The target is mevalonate kinase from Staphylococcus.

Target sequence: MKTLSLDGYMVVIDTGVKGSTRQAVEDVHKLCEDPQYMSHVKHIGKLVLRASDVIEHHNFEALADIFNECHADLKALTVSHDKIEQLMKIGKENGAIAGKLTGAGRGGSMLLLAKDLPTAKNIVKAVEKAGAAHTWIENLGG

Starting minibinder sequence: GDEEVEELASRFEGRHDPRATIRRLVELRDSGRLSPEEERERRREILELIIMEDFLAPLAEVAEENEDDPTISPDEVFREAARRLRQ

Predicted starting complex, target first:
Amino acid sequence: MKTLSLDGYMVVIDTGVKGSTRQAVEDVHKLCEDPQYMSHVKHIGKLVLRASDVIEHHNFEALADIFNECHADLKALTVSHDKIEQLMKIGKENGAIAGKLTGAGRGGSMLLLAKDLPTAKNIVKAVEKAGAAHTWIENLGG
Amino acid sequence: GDEEVEELASRFEGRHDPRATIRRLVELRDSGRLSPEEERERRREILELIIMEDFLAPLAEVAEENEDDPTISPDEVFREAARRLRQ
């Protein structure tokens, strides 16, 4: 990736919930004994490859689609959390076009995407009211 | 088994922490005008959050490479993924 210039904004959220990385890895390992869950893992791999290409070509809308698909796979692998899903719903109700958890899951941090700064600010207000521990807006446009 | 799970979890925890990345981005923002080196660092930290080197990425790579082998086990996939994170 040679440049980061995406026409959009990222809202970074610390949910304040601490999860267990060891437990998340253990649970995914058990699930992957069933091939249908391994297929979610494989799909995440394809999404990571697509994300690299999409970022290189500055396609914010395609990145948003990848975020939503990736989060659906992560949720199917049981590594989301009720707080992440609550804040995801609130963010999308306030104009977020996409979101995904970041890190090992089961709490921790998550990302939401917005097309403009006023929307990102409205998302921040809503998630803070709902109890997010910390928030921050990043201008991906460089 | 438990050995493969522990190795992968240990390697991931030692490699990536989104909260540390977020703290660094806040520090860069609060420092004011950034040097060219600090701008490169900011871009790298943002990319790490977006792409995410979670424990699933190396699992996904191994699983895709072995798509045509129905006999590969979760232990084999997890062990190889942990090996790749060792770098």

Every structure and every effect on binding described here is computed, and none has been measured.

## Step 1: positions 18, 29 and 46

We begin with three binder edits: P to E at position 18, R to Y at position 29 and I to V at position 46. Predicted affinity decreases. In the starting binder, P18 rests against target T102 and G103, R29 against target W136, and I46 against target L4 and E138. The variant cannot be placed reliably, so we cannot say which change matters. The starting design remains the parent, the design we edit next.

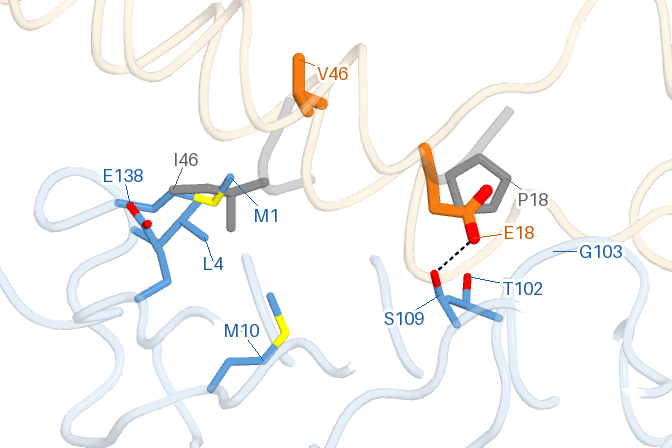
P to E at position 18 and I to V at position 46, with old side chains gray, new ones orange, and target residues including L4, T102 and E138 blue. Dashes in these pictures mark polar contacts in a single prediction; the text follows the consensus of the predictions, so the two can differ.

## Step 2: positions 46 and 60

Pairing I to V at position 46 with A to I at position 60 is predicted to diminish binding greatly. The binder's small A60 fits against target V41 and I44. Isoleucine may crowd that spot while valine shortens the reach toward target L4, but there is no dependable pose to check this against. We keep the parent.

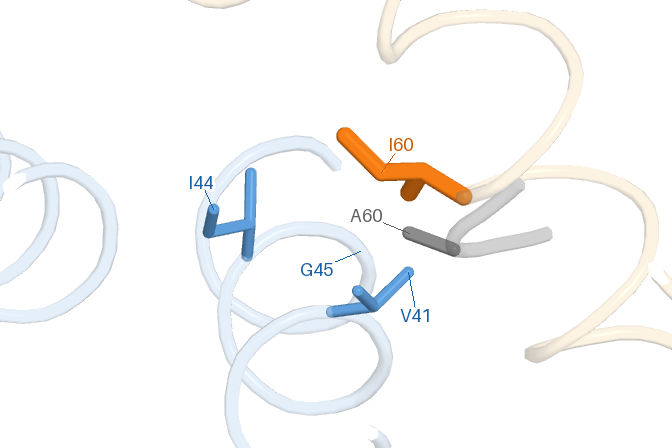
A to I at position 60, beside target V41, I44 and G45.

## Step 3: positions 8, 19 and 50

Next come L to F at position 8, R to A at position 19 and I to F at position 50. Predicted affinity is about unchanged. Binder position 8 still touches target V25, while position 19 loses its salt bridge to target D14. Position 50 trades target L63 and F67 for V12 and L111. New salt bridges to target E138 and K100 may offset the losses. None of these edits is kept.

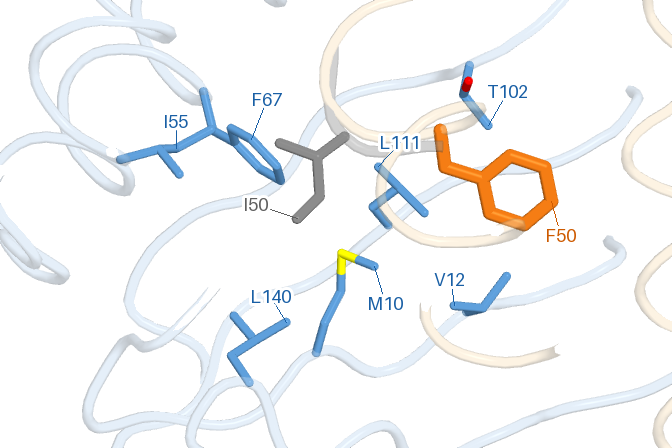
I to F at position 50, among target V12, F67, T102 and L111.

## Step 4: positions 42 and 54

With R to L at position 42 and D to A at position 54, the design is expected to be a weaker binder. The parent's R42 forms a salt bridge with target E138 and a hydrogen bond to the backbone of target N139. Leucine's side chain can do neither, a plausible cost, though the second edit and an uncertain pose leave the cause open. The parent stays.

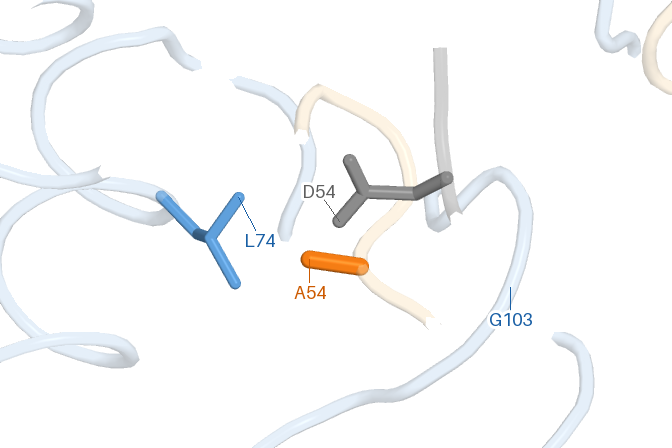
D to A at position 54, near target L74 and G103.

## Step 5: positions 1, 29 and 42

Now we try G to M at position 1, R to A at position 29 and R to I at position 42. Together they are predicted to weaken binding. The parent's G1 backbone hydrogen-bonds to target H29, and the two arginines reach target W136 and E138. Losing those long, charged side chains may loosen this patch, but no trustworthy pose emerges. We discard the variant.

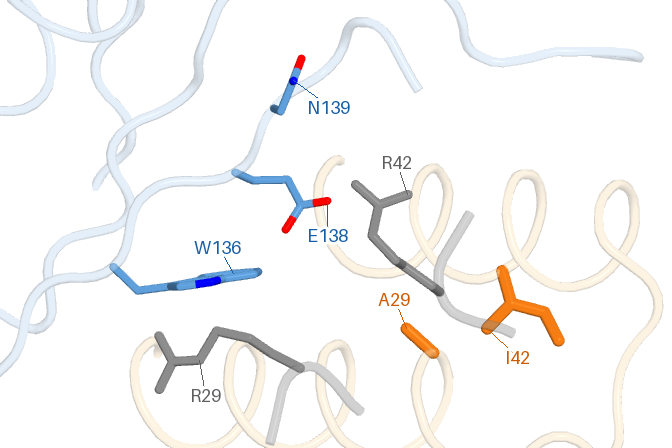
R to A at position 29 and R to I at position 42, overlaid on the parent's pose near target W136, E138 and N139.

## Step 6: position 26

A single edit, V to A at position 26, is predicted to boost binding. The valine has no lasting contact with the target, and the alanine only grazes target W136. A smaller side chain might help the binder's second helix settle, but the contacts do not explain the gain. This variant becomes the parent.

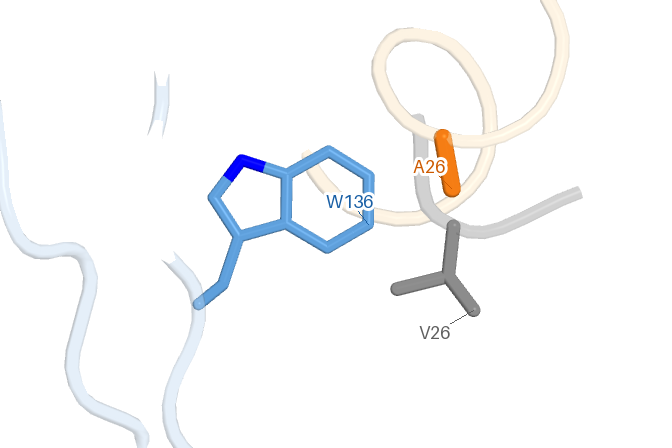
V to A at position 26, next to target W136.

## Step 7: positions 12, 49 and 50

We combine F to Y at position 12, L to F at position 49 and I to A at position 50, and predicted affinity decreases. Binder position 12 keeps its partners. Position 49, however, loses its packing against target V12 and L111, and position 50 against target L63 and F67. Their backbone hydrogen bonds to target T102 and K100 also disappear. A poorer fit in this hydrophobic patch is the likely cause, and we drop all three edits.

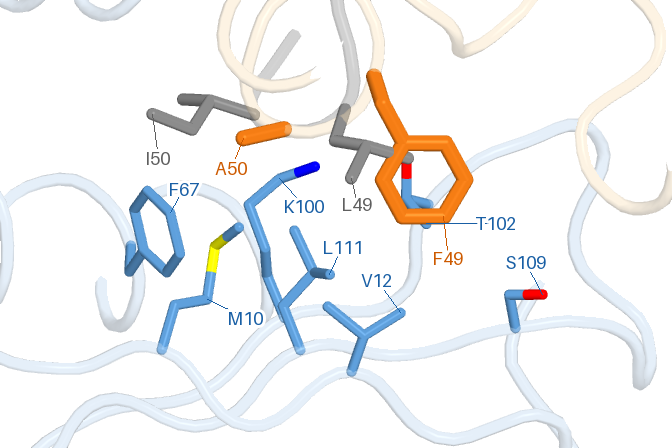
L to F at position 49 and I to A at position 50, with target V12, F67, K100, T102 and L111.

## Step 8: position 50

Changing I to L at position 50 leaves predicted affinity essentially the same. The binder shifts, and leucine meets target V12 and L111 instead of L63 and F67. Its backbone hydrogen bond moves from target K100 to T102. Phenylalanine behaves similarly in step 3, suggesting that this patch can seat a large hydrophobic side chain in more than one way. We retain isoleucine.

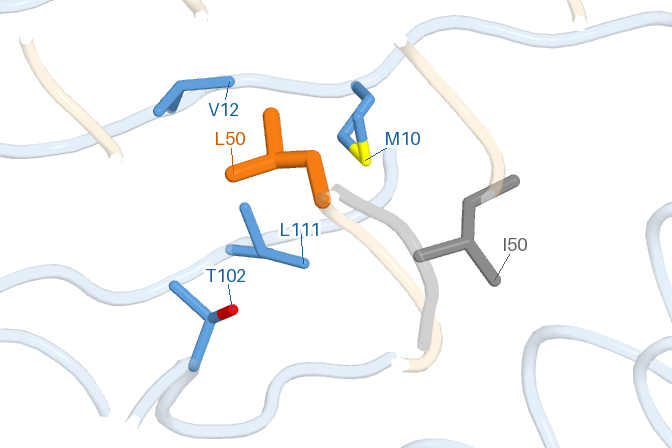
I to L at position 50, with the parent overlaid on the new pose beside target M10, V12, T102 and L111.

## Step 9: positions 50, 51 and 78

Here the edits are I to F at position 50, I to V at position 51 and F to L at position 78. The result is expected to be a much weaker binder. In the parent, I51 touches target V48, and F78 lies across target V25, V28 and H29. Because step 3 tolerates F50, suspicion falls on the two smaller replacements, though the variant has no reliable pose to confirm it. The parent stands.

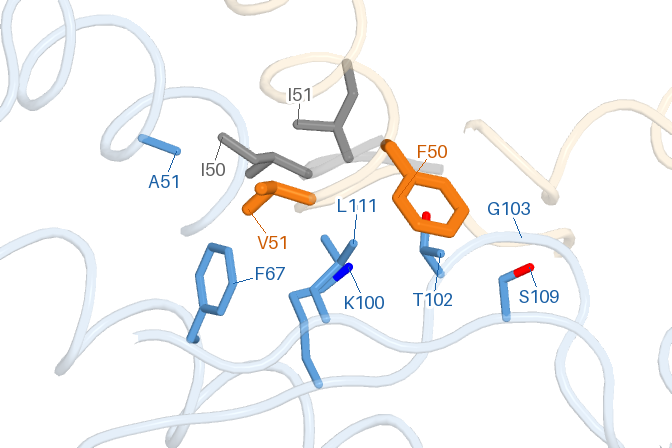
I to F at position 50 and I to V at position 51, overlaid on the parent's pose near target A51, F67 and L111.

## Step 10: position 5

Swapping V to Y at position 5 is predicted to weaken binding sharply. Tyrosine keeps valine's partners, target R22, V25, E26 and H29, and even adds a hydrogen bond to that histidine. But the binder moves, separating its A9 from target V25 and its I46 from target L4. The bulky ring may gain a local bond at the expense of the wider fit. Valine stays.

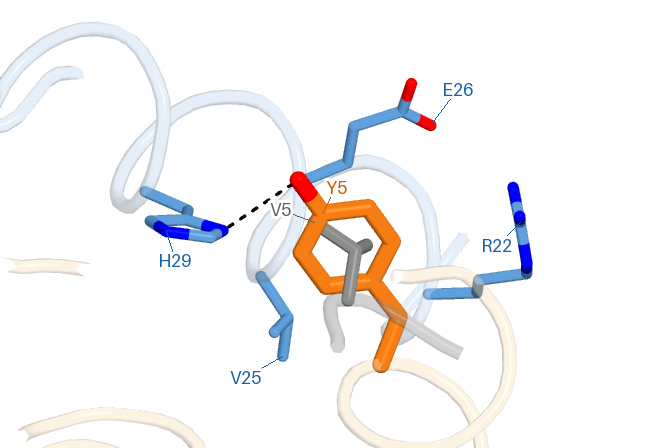
V to Y at position 5, against target R22, V25, E26 and H29.

## Step 11: position 29

With R to M at position 29, predicted affinity decreases steeply. Arginine lies against target W136, whereas methionine finds no steady partner. The pose also changes, pulling binder F12 away from target G103 and A104. Arginine's flat, positively charged tip suits a tryptophan ring and may help hold this parent in place, so we leave it as it is.

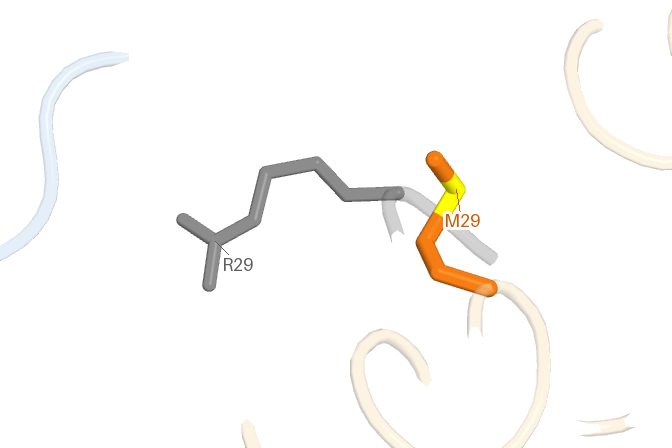
R to M at position 29, with the parent overlaid on the new pose and no target residue near enough to draw.

## Step 12: positions 53 and 61

Two edits, E to V at position 53 and E to R at position 61, are predicted to strengthen binding. Neither glutamate has a steady target contact. The new V53 nestles against target L74 and A104, nonpolar partners that suit it, while R61 remains unengaged. The binder also repositions, bringing its R19 against target V12 and W136. Valine offers the more visible explanation, but neither edit is tested alone. Both go into the new parent.

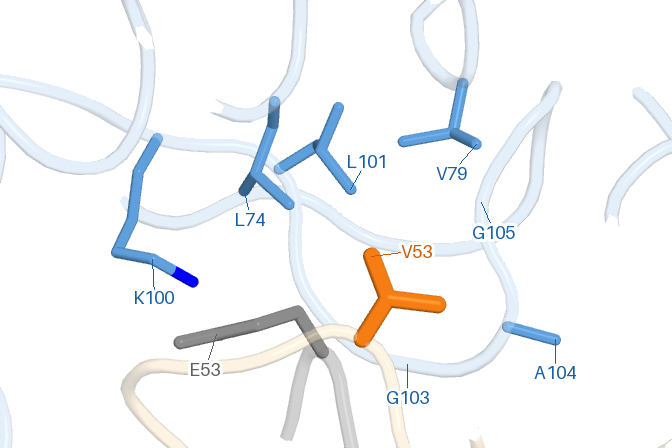
E to V at position 53, with target L74, V79 and A104.

## Step 13: positions 52, 60 and 78

We make M to P at position 52, A to G at position 60 and F to L at position 78. The combination is predicted to diminish binding. Proline gives up methionine's packing against target I44 and V48, and leucine keeps target H29 but loses V28. Binder position 60 only brushes the target either way, although glycine could loosen its helix. Reduced hydrophobic contact is a reasonable explanation, and we return to the parent.

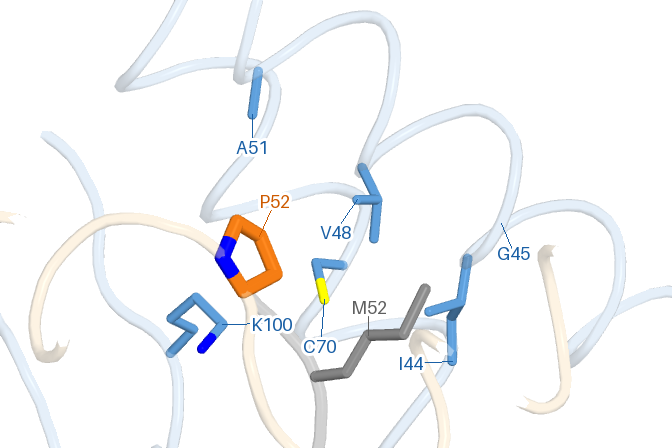
M to P at position 52, near target I44, V48 and K100.

## Step 14: positions 29, 43 and 48

Take R to H at position 29, R to K at position 43 and E to A at position 48. Predicted affinity decreases greatly. In this parent, R29 hydrogen-bonds along the target stretch from K2 to S5, and histidine loses that whole network. Binder K43 preserves the salt bridge to target E56 but not the hydrogen bond to target S52. Binder position 48 still touches target V48. The lost hydrogen bonds probably contribute, and the edits are dropped.

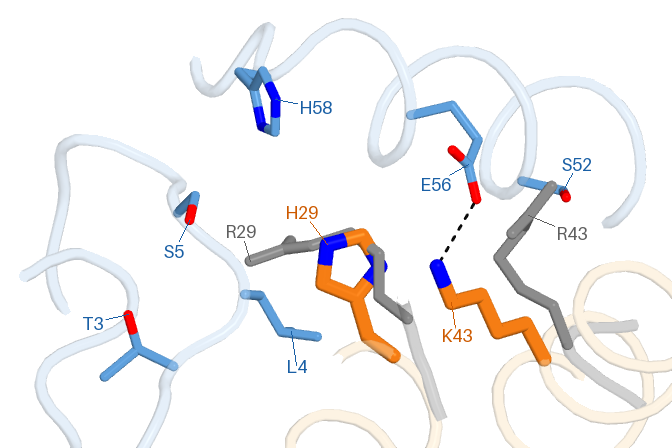
R to H at position 29 and R to K at position 43, with target T3, L4, S5, S52 and E56.

## Step 15: position 19

On its own, R to V at position 19 is predicted to weaken binding. The parent's arginine stretches across target V12, W136 and E138, forming a salt bridge with the glutamate. Short, uncharged valine merely skims target D14, and the binder shifts. In this setting, nothing seems to make up fully for arginine's reach and charge. The parent is unchanged.

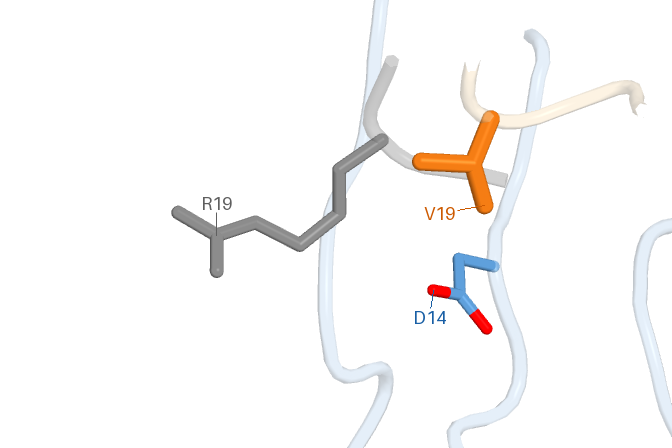
R to V at position 19, with the parent overlaid on the new pose near target D14.

## Step 16: positions 19 and 78

A design carrying R to V at position 19 and F to L at position 78 is expected to be a far weaker binder than the parent. Binder V19 holds no steady contact, and L78 again misses target V28. The drop exceeds that of valine alone, suggesting that the aromatic ring at position 78 matters. We keep neither edit.

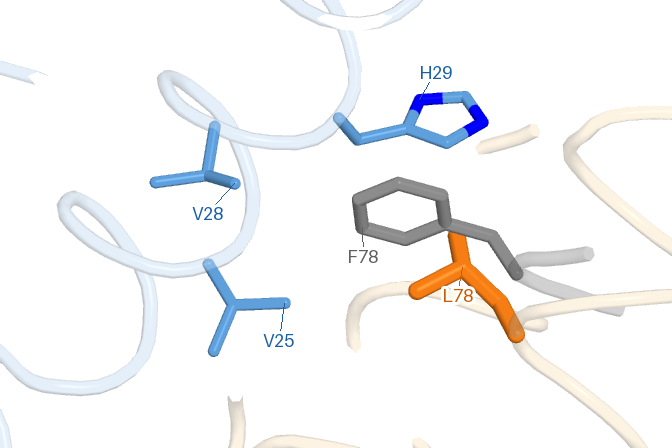
F to L at position 78, beside target V25, V28 and H29.

## Step 17: positions 19 and 52

When R to V at position 19 joins M to P at position 52, predicted affinity decreases. Binder position 19 loses its salt bridge to target E138, and position 52 leaves target I44 and V48. In the altered pose, binder A9 and F12 gain contacts, apparently too little to compensate. We stay with the parent.

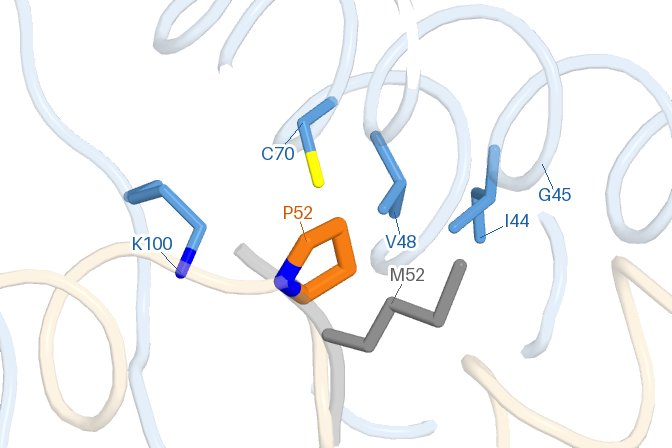
M to P at position 52, with target I44, V48, C70 and K100.

## Step 18: positions 8, 9 and 19

Now we combine L to F at position 8, A to V at position 9 and R to V at position 19. Predicted affinity increases. Binder F8 stays on target V25, while position 9 moves from target T21 and R22 to R22 and V25. Binder V19 has no steady partner, but in the shifted pose binder I22 meets target W136 and binder R42 pairs with target E138, both former partners of R19.

Since V19 alone is unfavorable, the gain points to positions 8 and 9, perhaps through fuller hydrophobic cover of target V25. We cannot separate their contributions. All three edits are kept.

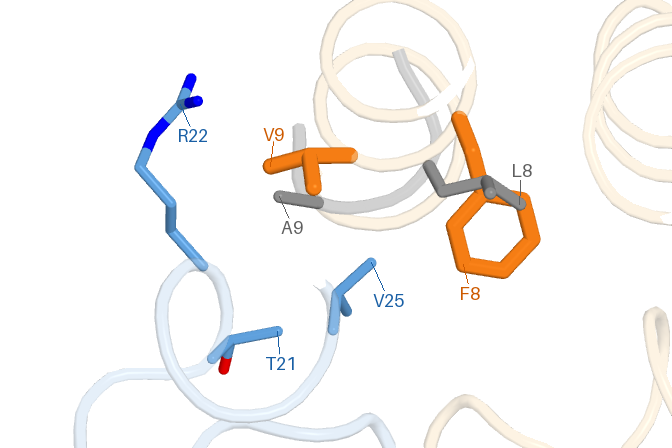
L to F at position 8 and A to V at position 9, facing target T21, R22 and V25.

## What this target wants

The best design comes from step 18 and is expected to be a much stronger binder than the start, with a confidently modelled interface. Its new residues are F8, V9, V19, A26, V53 and R61.

Final sequence: GDEEVEEFVSRFEGRHDPVATIRRLAELRDSGRLSPEEERERRREILELIIMVDFLAPLARVAEENEDDPTISPDEVFREAARRLRQ

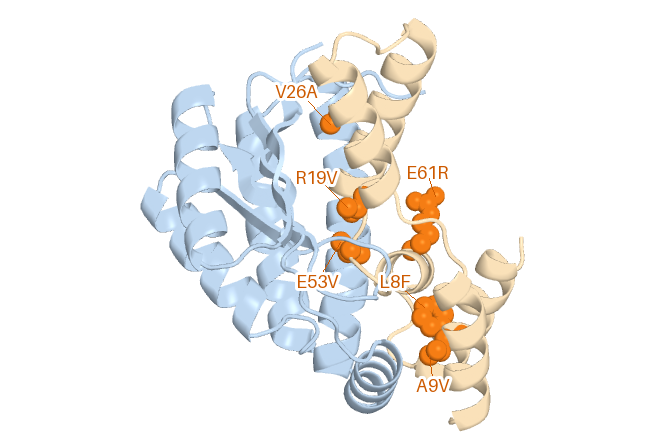
The final complex, with the target pale blue, the binder pale orange and side chains that differ from the start as orange spheres.

The predictions favor hydrophobic cover of the target helix bearing V25 and H29, using compact valines at binder positions 5 and 9 and aromatic rings at 8, 55 and 78. In the center, they favor leucine at binder position 49 and a large hydrophobic residue at 50, packing around target L111 and F67 while their backbones hydrogen-bond to target K100 and T102. Methionine at binder position 52 and valine at 53 extend this patch.

Around these nonpolar contacts, the final model matches charges: binder E6 with target R22, binder R42 with target E138, and binder E67 with target K46. The predictions also favor alanine at binder position 26 and arginine at 29, although neither holds a steady target contact in the final pose.

They argue against tyrosine at binder position 5, methionine at 29 and leucine at 78. Less certainly, because the edits come in groups, they disfavor losing arginine at 42, alanine at 50, proline at 52 and bulk at 60. Position 19 depends on context: replacing its arginine with valine is predicted to be favorable only alongside the larger side chains at 8 and 9.